User: My starting design is an antibody Fv against a bacterial GIY-YIG domain-containing protein.

Target: MEIKAYMYVLECSDGSLYTGYTTDVKKRVDTHNAGKGAKYTRARLPVTLLYQEEFPDKPSAMSAETLFKRKTRQQKLEYIADKKK

Starting design: VH: DVQLQESGPSLVKPSQTLSLTCSVTGDSVASHAWSWIRKFPGNRLEYMGYVLSNGNTYYNPSLKSRISITRDTSKNQYYLDLNSVTTEDTATYYCANFFLDYWGQGTLVTVSA VL: DIVLTQSPATLSVTPGNSVSLSCRASQSVGDNLHWYQQKSHESPRLLIKYASLRLSGIPSRFSGSGSGTDFTLSINSVETEDFGMYFCQQRASKLQTFGGGTKLEIK

Predicted starting complex, target first:
């Protein structure tokens, strides 16, 4: 079974970053912008996708999400920049 | 694949209302927030305002009594109306998303008698 | 309003040389400062978000630095396709504002 999973990062209207995981990034972003996502993003609409990374399964994406959330803002931005090279 | 395209008149007379349309393809106008920006002769850029996915708007205070941004989600379009124009409103007008990473091609509007 | 002052207004450079463009904010914007390129008859093109995050597809010769009030866009080894206008933009306040621009021109 090939169910791809993603860690994703949103930039919010105030410039803050939100991290999550999903199997469908486009749908999840639309859910956030509809005000049906996380409490954090509902207070900071609109949001847009800043970064996504594909993983082979949900546990891998969830682990990546957890590790990414522990980064400081500068570390998050540097991580994204390094992955885009 | 989000694409934005401005349309409307290229010439407007002083005291009239400047009305522009932004047609959006590749995403839903209802699902996101959208902006209008203009660039004056001499390369000065001015942020004009936005409309959010819930329909709420924000307008640059310098334009607040003259500007209106609206949407027609069934046509996947959003609009700029700028009332009581003067020659100082001559500019290239751009539609863009809220985060300003997708821009239309721009349309020059000249205000002249 | 947060005023962004760009300097110099015009920067003449021979291709292959490196340049730095300055953007100074009238009050702190944190890192919420973004850089655009606009060539003649084109729409602005976003190069760098949040002072230093270069977007996908932007050549590595472009880099950004700074925080607070002082920001720099650097172009290492300028190429002929790089000539045009460069704008900084802030989104720290509800009213987004742009700098007055720097024109990068040949020689």
């Amino acid at each position: 079974m090939e169910i791809k999973a993603y860690m994703y990062v949103l930039e919010c209207s105030d410039g803050s970053l939100y991290t999550g995981y999903t199997t469908d990034v486009k749908k999840r972003v639309d859910t956030h912008n509809a005000g049906k996502g996380a409490k954090y993003t509902r207070a900071r609409l609109p949001v847009t996708l800043l970064y996504q990374e594909e993983f082979p399964d949900k546990p891998s994406a969830m682990s990546a999400e957890t590790l990414f959330k522990r980064k400081t803002r500068q570390q998050k931005l540097e991580y994204i920049a390094d992955k885009k090279k | 694949d989000v694409q934005l395209q401005e349309s409307g008149p290229s010439l407007v007379k002083p005291s009239q209302t400047l009305s522009l349309t932004c047609s959006v393809t590749g995403d839903s106008v209802a699902s996101h927030a959208w902006s209008w920006i203009r660039k004056f002769p001499g390369n000065r850029l001015e942020y004009m305002g936005y409309v959010l996915s819930n329909g709420n708007t924000y307008y640059n205070p310098s334009l607040k009594s003259r500007i209106s941004i609206t949407r027609d989600t069934s046509k996947n379009q959003y609009y700029l109306d700028l009332n009581s124009v003067t020659t100082e409103d001559t500019a290239t007008y751009y539609c863009a998303n809220f985060f300003l990473d997708y821009w239309g091609q721009g349309t020059l509007v000249t205000v002249s008698a | 309003d947060i005023v962004l002052t760009q300097s110099p207004a015009t920067l003449s450079v021979t291709p292959g040389n490196s340049v730095s463009l300055s953007c100074r904010a009238s009050q702190s914007v944190g890192d919420n400062l973004h850089w655009y390129q606009q060539k003649s008859h084109e729409s602005p093109r976003l190069l760098i978000k949040y002072a230093s995050l270069r977007l996908s597809g932007i050549p590595s010769r472009f880099s950004g630095s700074g925080s607070g009030t002082d920001f720099t866009l650097s172009i290492n080894s300028v190429e002929t396709e790089d000539f045009g206008m460069y704008f900084c933009q802030q989104r720290a306040s509800k009213l987004q504002t742009f700098g007055g621009g720097t024109k990068l021109e040949i020689k």

How does it sit?

Model: All structures and binding outcomes here are computed, not measured. H: and L: mark the binder's heavy and light chains, target residues have no prefix, and numbering is sequential along each chain.

H:A33, H:L52, H:F98 and H:F99 gather around P46 in a target loop. E11, on a strand, forms salt bridges with L:K49 and L:R91 and a hydrogen bond with L:Y50. On the helices, L:D31 pairs with R73, and L:L53 rests against I80 and A81.

User: L:S56 grazes K84. Does S to W at position L:56 weaken the interaction?

Model: No, it is predicted to tighten. Tryptophan lies against K84, plausibly covering the lysine's hydrocarbon stem. This becomes the working design, the baseline for the next trial.

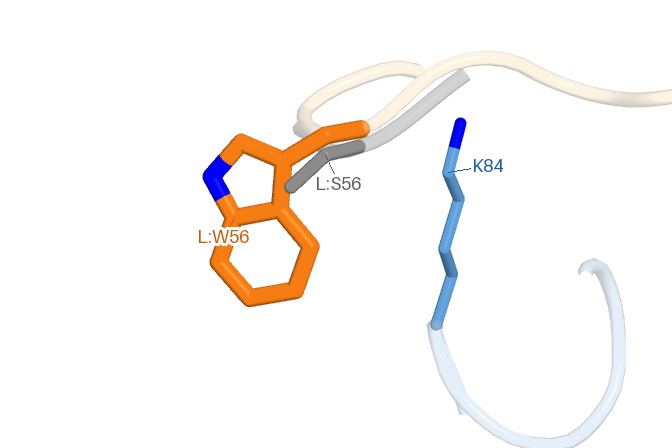
S to W at position L:56 near K84, with the old side chain gray, the new orange and target residues blue. Throughout, dashed lines are the polar contacts of just the one model drawn; some don't hold up in repeat predictions, and the text doesn't count them.

User: H:D27 forms a salt bridge with K26 and sits near the like-charged D30. Can I order D to P at position H:27 without worrying about losing binding?

Model: No, predicted binding drops, so aspartate stays. Proline makes no lasting contact, and H:F99 loses a contact with S13. The missing charge pair or a stiffened loop may be responsible.

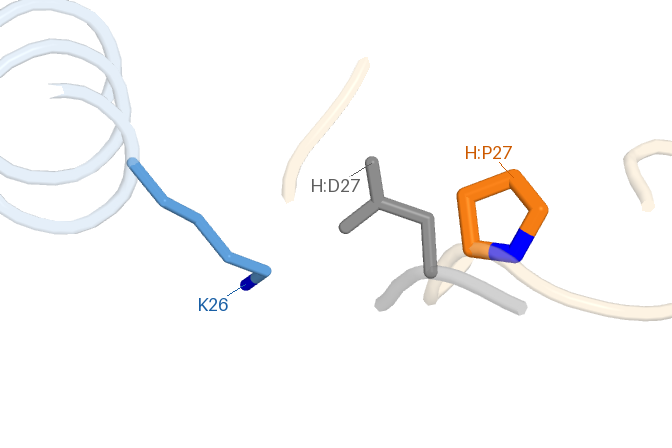
D to P at position H:27, with K26.

User: H:S53 hydrogen-bonds to the backbone of N33, and L:N32 brushes D14 and G15. Do S to V at position H:53 and N to I at position L:32 together make the binder stickier?

Model: Yes, stickier in the prediction, and both join the working design. Valine rests on N33, while isoleucine skims D14, G15 and R73. L:Y50 gains contact with L77, and L:R91 hydrogen-bonds to the backbone of S13. Better packing may help, but this trial cannot separate the mutations.

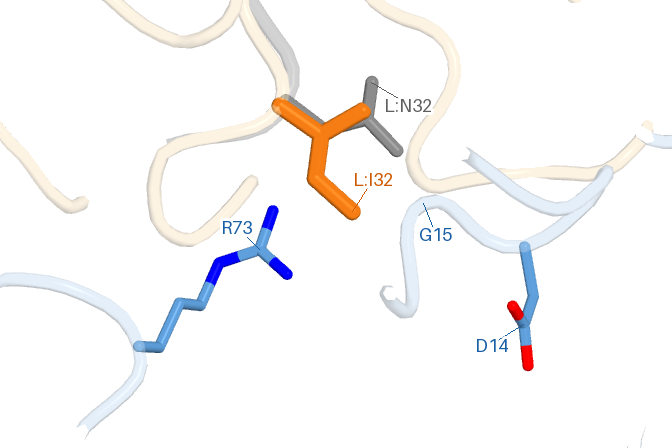
N to I at position L:32, with D14, G15 and R73.

User: L:L53 nestles against the target's L50, I80 and A81. Could L to V at position L:53 cost some grip?

Model: Yes, the modelled grip loosens, so leucine stays. Valine meets L77 instead, apparently too short for leucine's patch. L:Y50 also loses G15, although H:L52 gains L45.

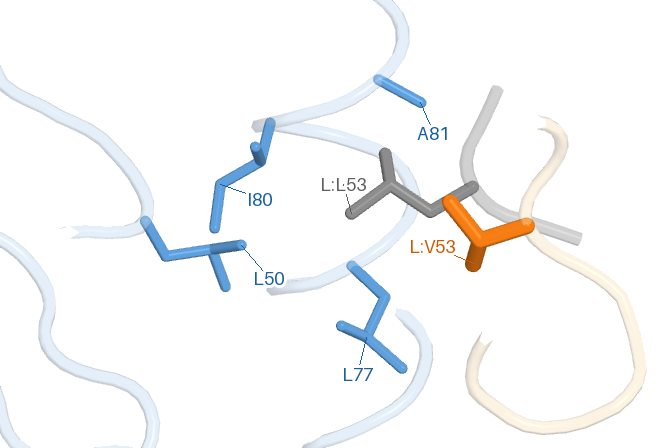
L to V at position L:53, with target L50, L77, I80 and A81.

User: L:Y50 hydrogen-bonds to E11 and lies against E11, G15 and L77. How would you classify binding after Y to K at position L:50?

Model: Greatly decreased, as computed, so tyrosine stays. Lysine forms a salt bridge with E11 and still reaches L77, but loses G15. E11 already has two positive partners, so another probably cannot make up for the ring.

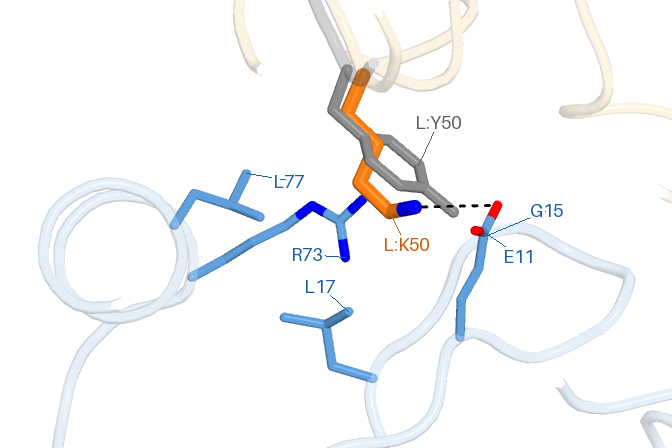
Y to K at position L:50, with E11, G15 and L77.

User: L:I32 only skims D14, G15 and R73. Does reverting it, I to N at position L:32, weaken the interaction?

Model: No, the predicted interaction is essentially unaffected. Asparagine brushes D14 and G15, while L:Y50 loses L77 and L:R91 loses its bond to S13. This suggests that H:V53 supplies most of the paired gain. The working design keeps isoleucine.

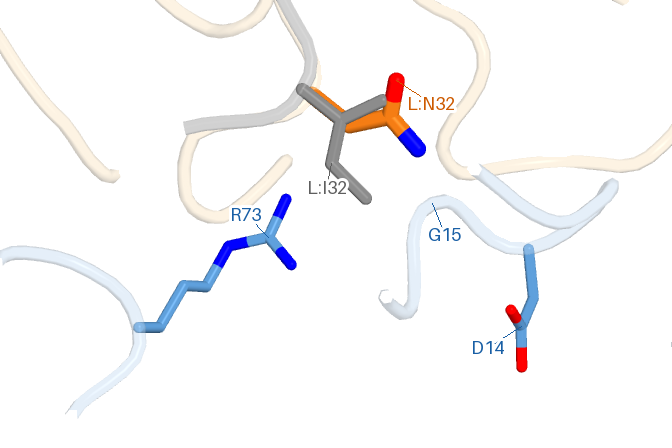
I to N at position L:32, with D14, G15 and R73.

User: H:F98 presses on S13 and P46. Can I safely order F to M at position H:98?

Model: No, binding is expected to drop, so phenylalanine stays. Methionine keeps P46 but loses S13, and H:D101 now sits near the like-charged E11. A flexible chain probably covers this loop less well than a flat ring.

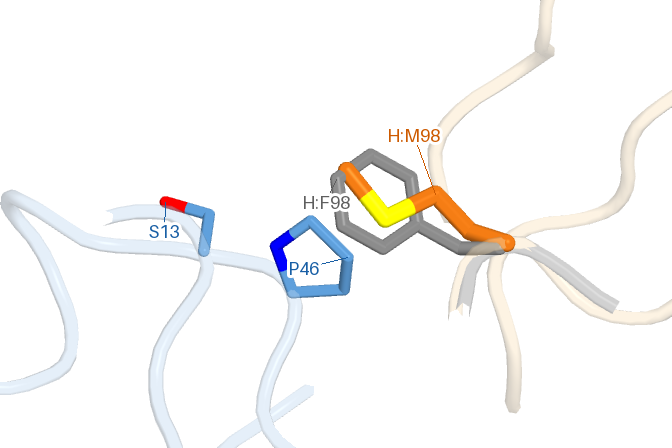
F to M at position H:98, with S13 and P46.

User: Does L to N at position L:53, replacing the leucine against target L50, I80 and A81, make the binder stickier?

Model: No, it is predicted to be far less sticky, and leucine stays. Asparagine only grazes L77. Its polar amide seems poorly suited to this nonpolar patch.

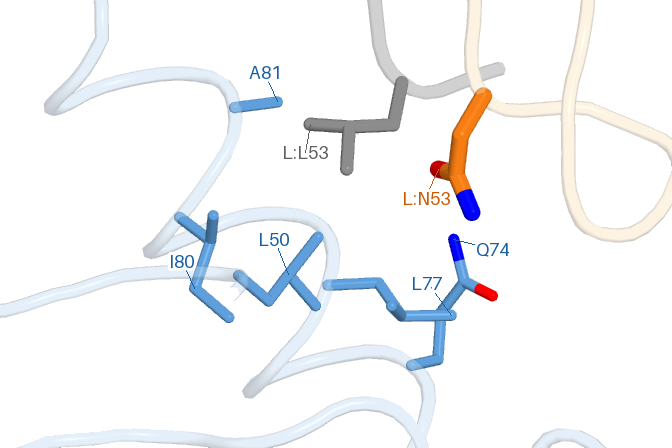
L to N at position L:53, with target L50, L77, I80 and A81.

User: H:S31 lightly touches N33. Could S to T at position H:31 cost some grip?

Model: No, the computed grip stays about as before. Threonine only brushes D30 and N33, so its extra methyl apparently adds little. The working design keeps serine.

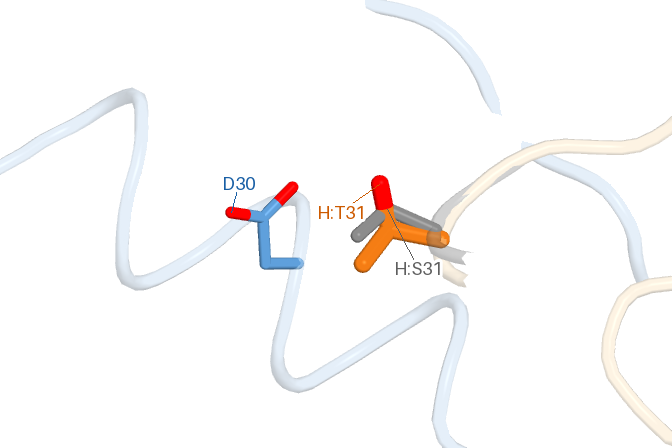
S to T at position H:31, with D30.

User: In the working design, L:W56 now only grazes K84 and K85. Classify binding after W to S at position L:56 as increased, decreased or unchanged.

Model: Essentially unchanged in the prediction. Serine just brushes K84, so neither residue engages it firmly here. Tryptophan stays, but its earlier benefit looks uncertain or dependent on the surrounding sequence.

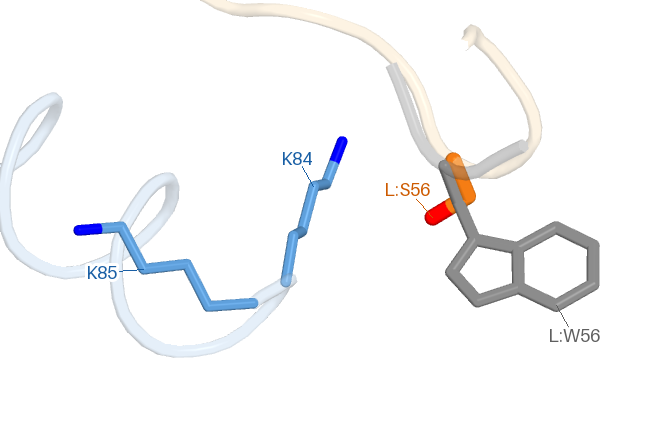
W to S at position L:56, with K84 and K85.

User: L:L53 contacts target L50, I80 and A81, while L:L55 has no stable contact. Do L to I at position L:53 and L to E at position L:55 weaken the interaction?

Model: Yes, they weaken the modelled interaction, and neither is kept. Isoleucine meets L77 instead, and glutamate finds no partner. The resemblance to valine suggests that branching near the backbone fits poorly, though the added charge could also contribute.

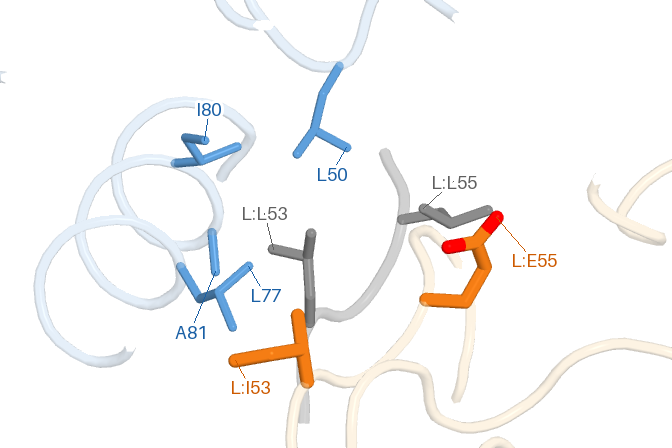
L to I at position L:53 and L to E at position L:55, with target L50, L77, I80 and A81.

User: H:V53 rests on N33, and H:F99 spans E11, C12, P46, V47 and T48. Can I order V to I at position H:53 with F to M at position H:99 without losing binding?

Model: No, predicted binding falls steeply, so neither is kept. Isoleucine still meets N33, but methionine holds only E11 and T48, and H:D101 sits near E11's like charge. Losing the ring is the likelier cause, though it is not tested alone.

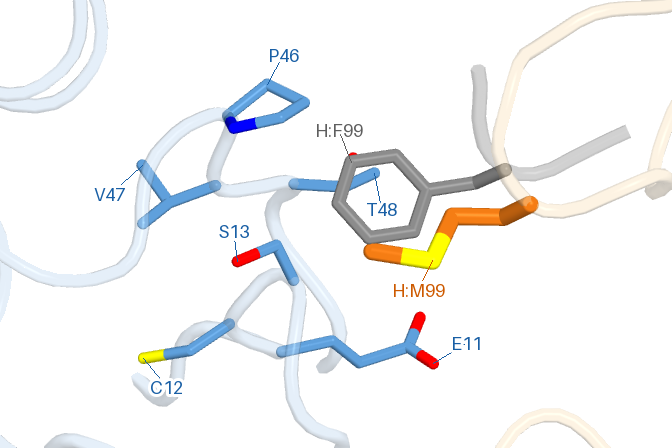
F to M at position H:99, with E11, C12, P46, V47 and T48.

User: Does F to I at position H:98, replacing the ring on S13 and P46, make the binder stickier?

Model: No, much less sticky by prediction, so phenylalanine stays. Like methionine, isoleucine retains only P46. Hydrophobicity alone seems insufficient, and the branched shape may fit even less well.

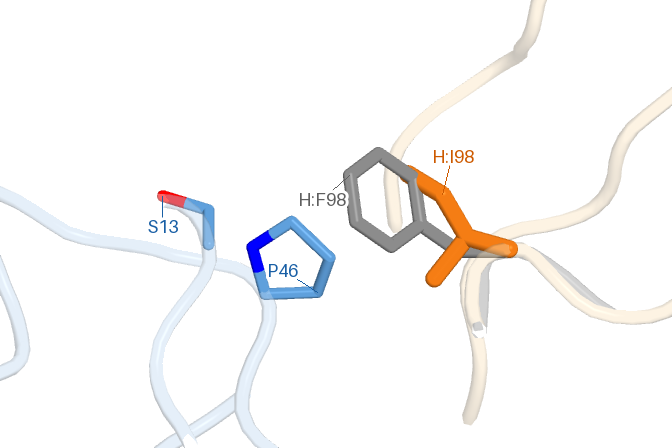
F to I at position H:98, with S13 and P46.

User: Could L to G at position L:53, removing the side chain that meets target L50, I80 and A81, cost some grip?

Model: Yes, the modelled grip loosens greatly, so leucine stays. Glycine has no lasting contact, though H:L52 gains L45. It probably leaves the patch uncovered and the loop more mobile.

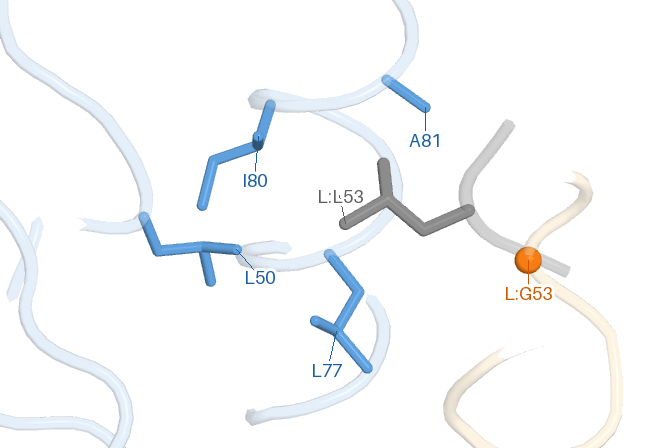
L to G at position L:53, with target L50, L77, I80 and A81.

User: Classify binding after L to A at position L:53, starting from those same leucine contacts.

Model: Decreased, as computed, and leucine stays. Alanine makes no stable contact, L:Y50 loses G15, and H:L52 gains L45. A methyl seems too short, although it may restrain the backbone better than glycine.

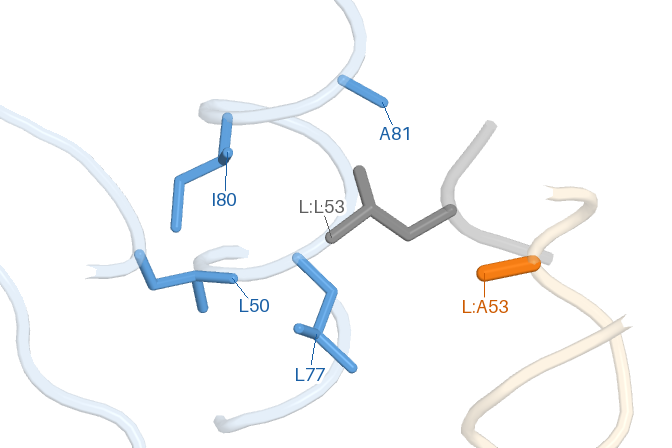
L to A at position L:53, with target L50, L77, I80 and A81.

User: L:Y50 touches G15 and L77 and hydrogen-bonds to E11. Does Y to W at position L:50 weaken the interaction?

Model: No, the predicted interaction is about the same. Tryptophan loses the hydrogen bond but covers target E11, L17, L50 and L77, while L:L53 loses its packing. The larger ring may offset those losses. The working design keeps tyrosine.

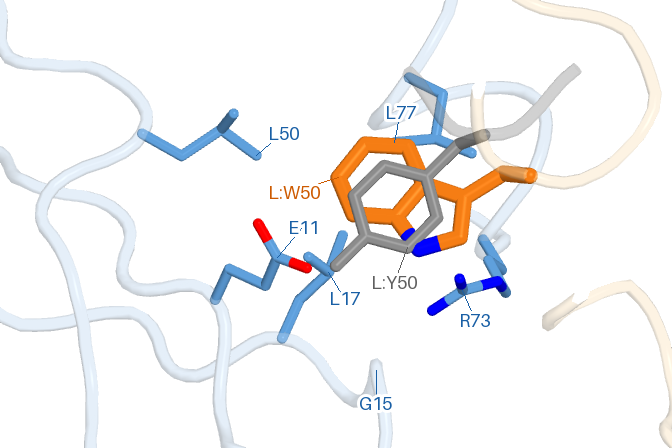
Y to W at position L:50, with target E11, G15, L17, L50 and L77.

User: L:D31 lies against R73 and forms a salt bridge with it. Can I order D to E at position L:31 without worry?

Model: No, binding is expected to drop, so aspartate stays. Glutamate keeps the salt bridge but not the packing, and L:L53 loses target L50 and I80. The extra length may spoil the close fit.

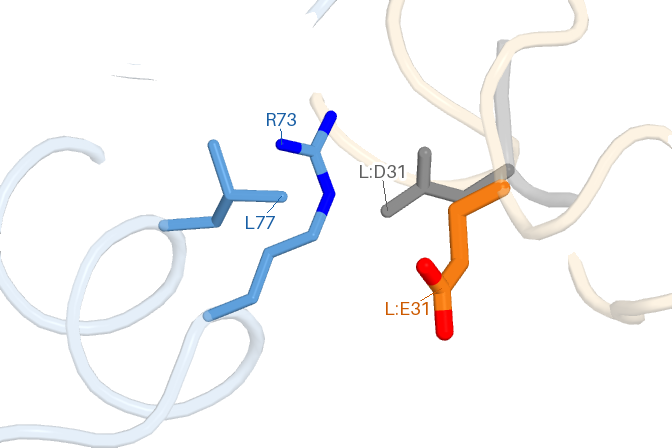
D to E at position L:31, with R73 and L77.

User: H:S31 makes only glancing contact with N33. Does S to R at position H:31 make the binder stickier?

Model: Yes, stickier as modelled, and arginine joins the working design. It forms a salt bridge with D30 and lies along K26. Those gains apparently outweigh K26's like charge and the loss of L:L53's contacts with target L50 and I80.

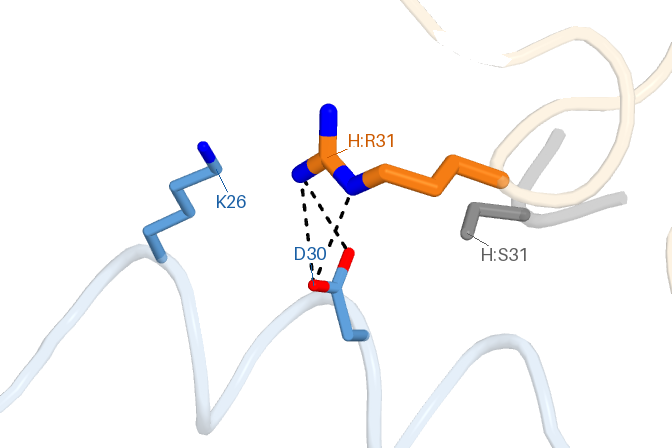
S to R at position H:31, with K26 and D30.

User: Which design is best overall?

Model: It carries H:R31, H:V53, L:I32 and L:W56. It is predicted to bind far better than the start, with a confidently modelled interface.

Final design: VH: DVQLQESGPSLVKPSQTLSLTCSVTGDSVARHAWSWIRKFPGNRLEYMGYVLVNGNTYYNPSLKSRISITRDTSKNQYYLDLNSVTTEDTATYYCANFFLDYWGQGTLVTVSA VL: DIVLTQSPATLSVTPGNSVSLSCRASQSVGDILHWYQQKSHESPRLLIKYASLRLWGIPSRFSGSGSGTDFTLSINSVETEDFGMYFCQQRASKLQTFGGGTKLEIK

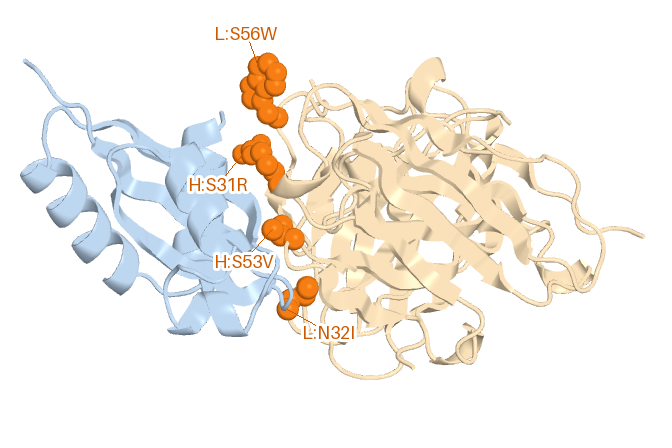
The whole final complex, with the target pale blue, the binder pale orange and side chains that differ from the start as orange spheres.

User: What does this target want from a binder?

Model: The predictions favor aromatic rings around P46 and E11: phenylalanine at H:98 and probably H:99, and tyrosine or tryptophan at L:50. They favor opposite charges of suitable reach, with short aspartate at L:31 for R73 and long arginine at H:31 for D30. L:K49 and L:R91 pair with E11, though neither is varied. Valine at H:53 appears useful against N33, while L:32 and L:56 tolerate reversion.

Leucine is favored at L:53 over every replacement tried. It retains only A81 in the final design, so its contacts do not fully explain that preference.

The predictions argue against trading the central rings for nonaromatic side chains, making L:53 smaller or polar, lengthening L:D31, or putting proline at H:27.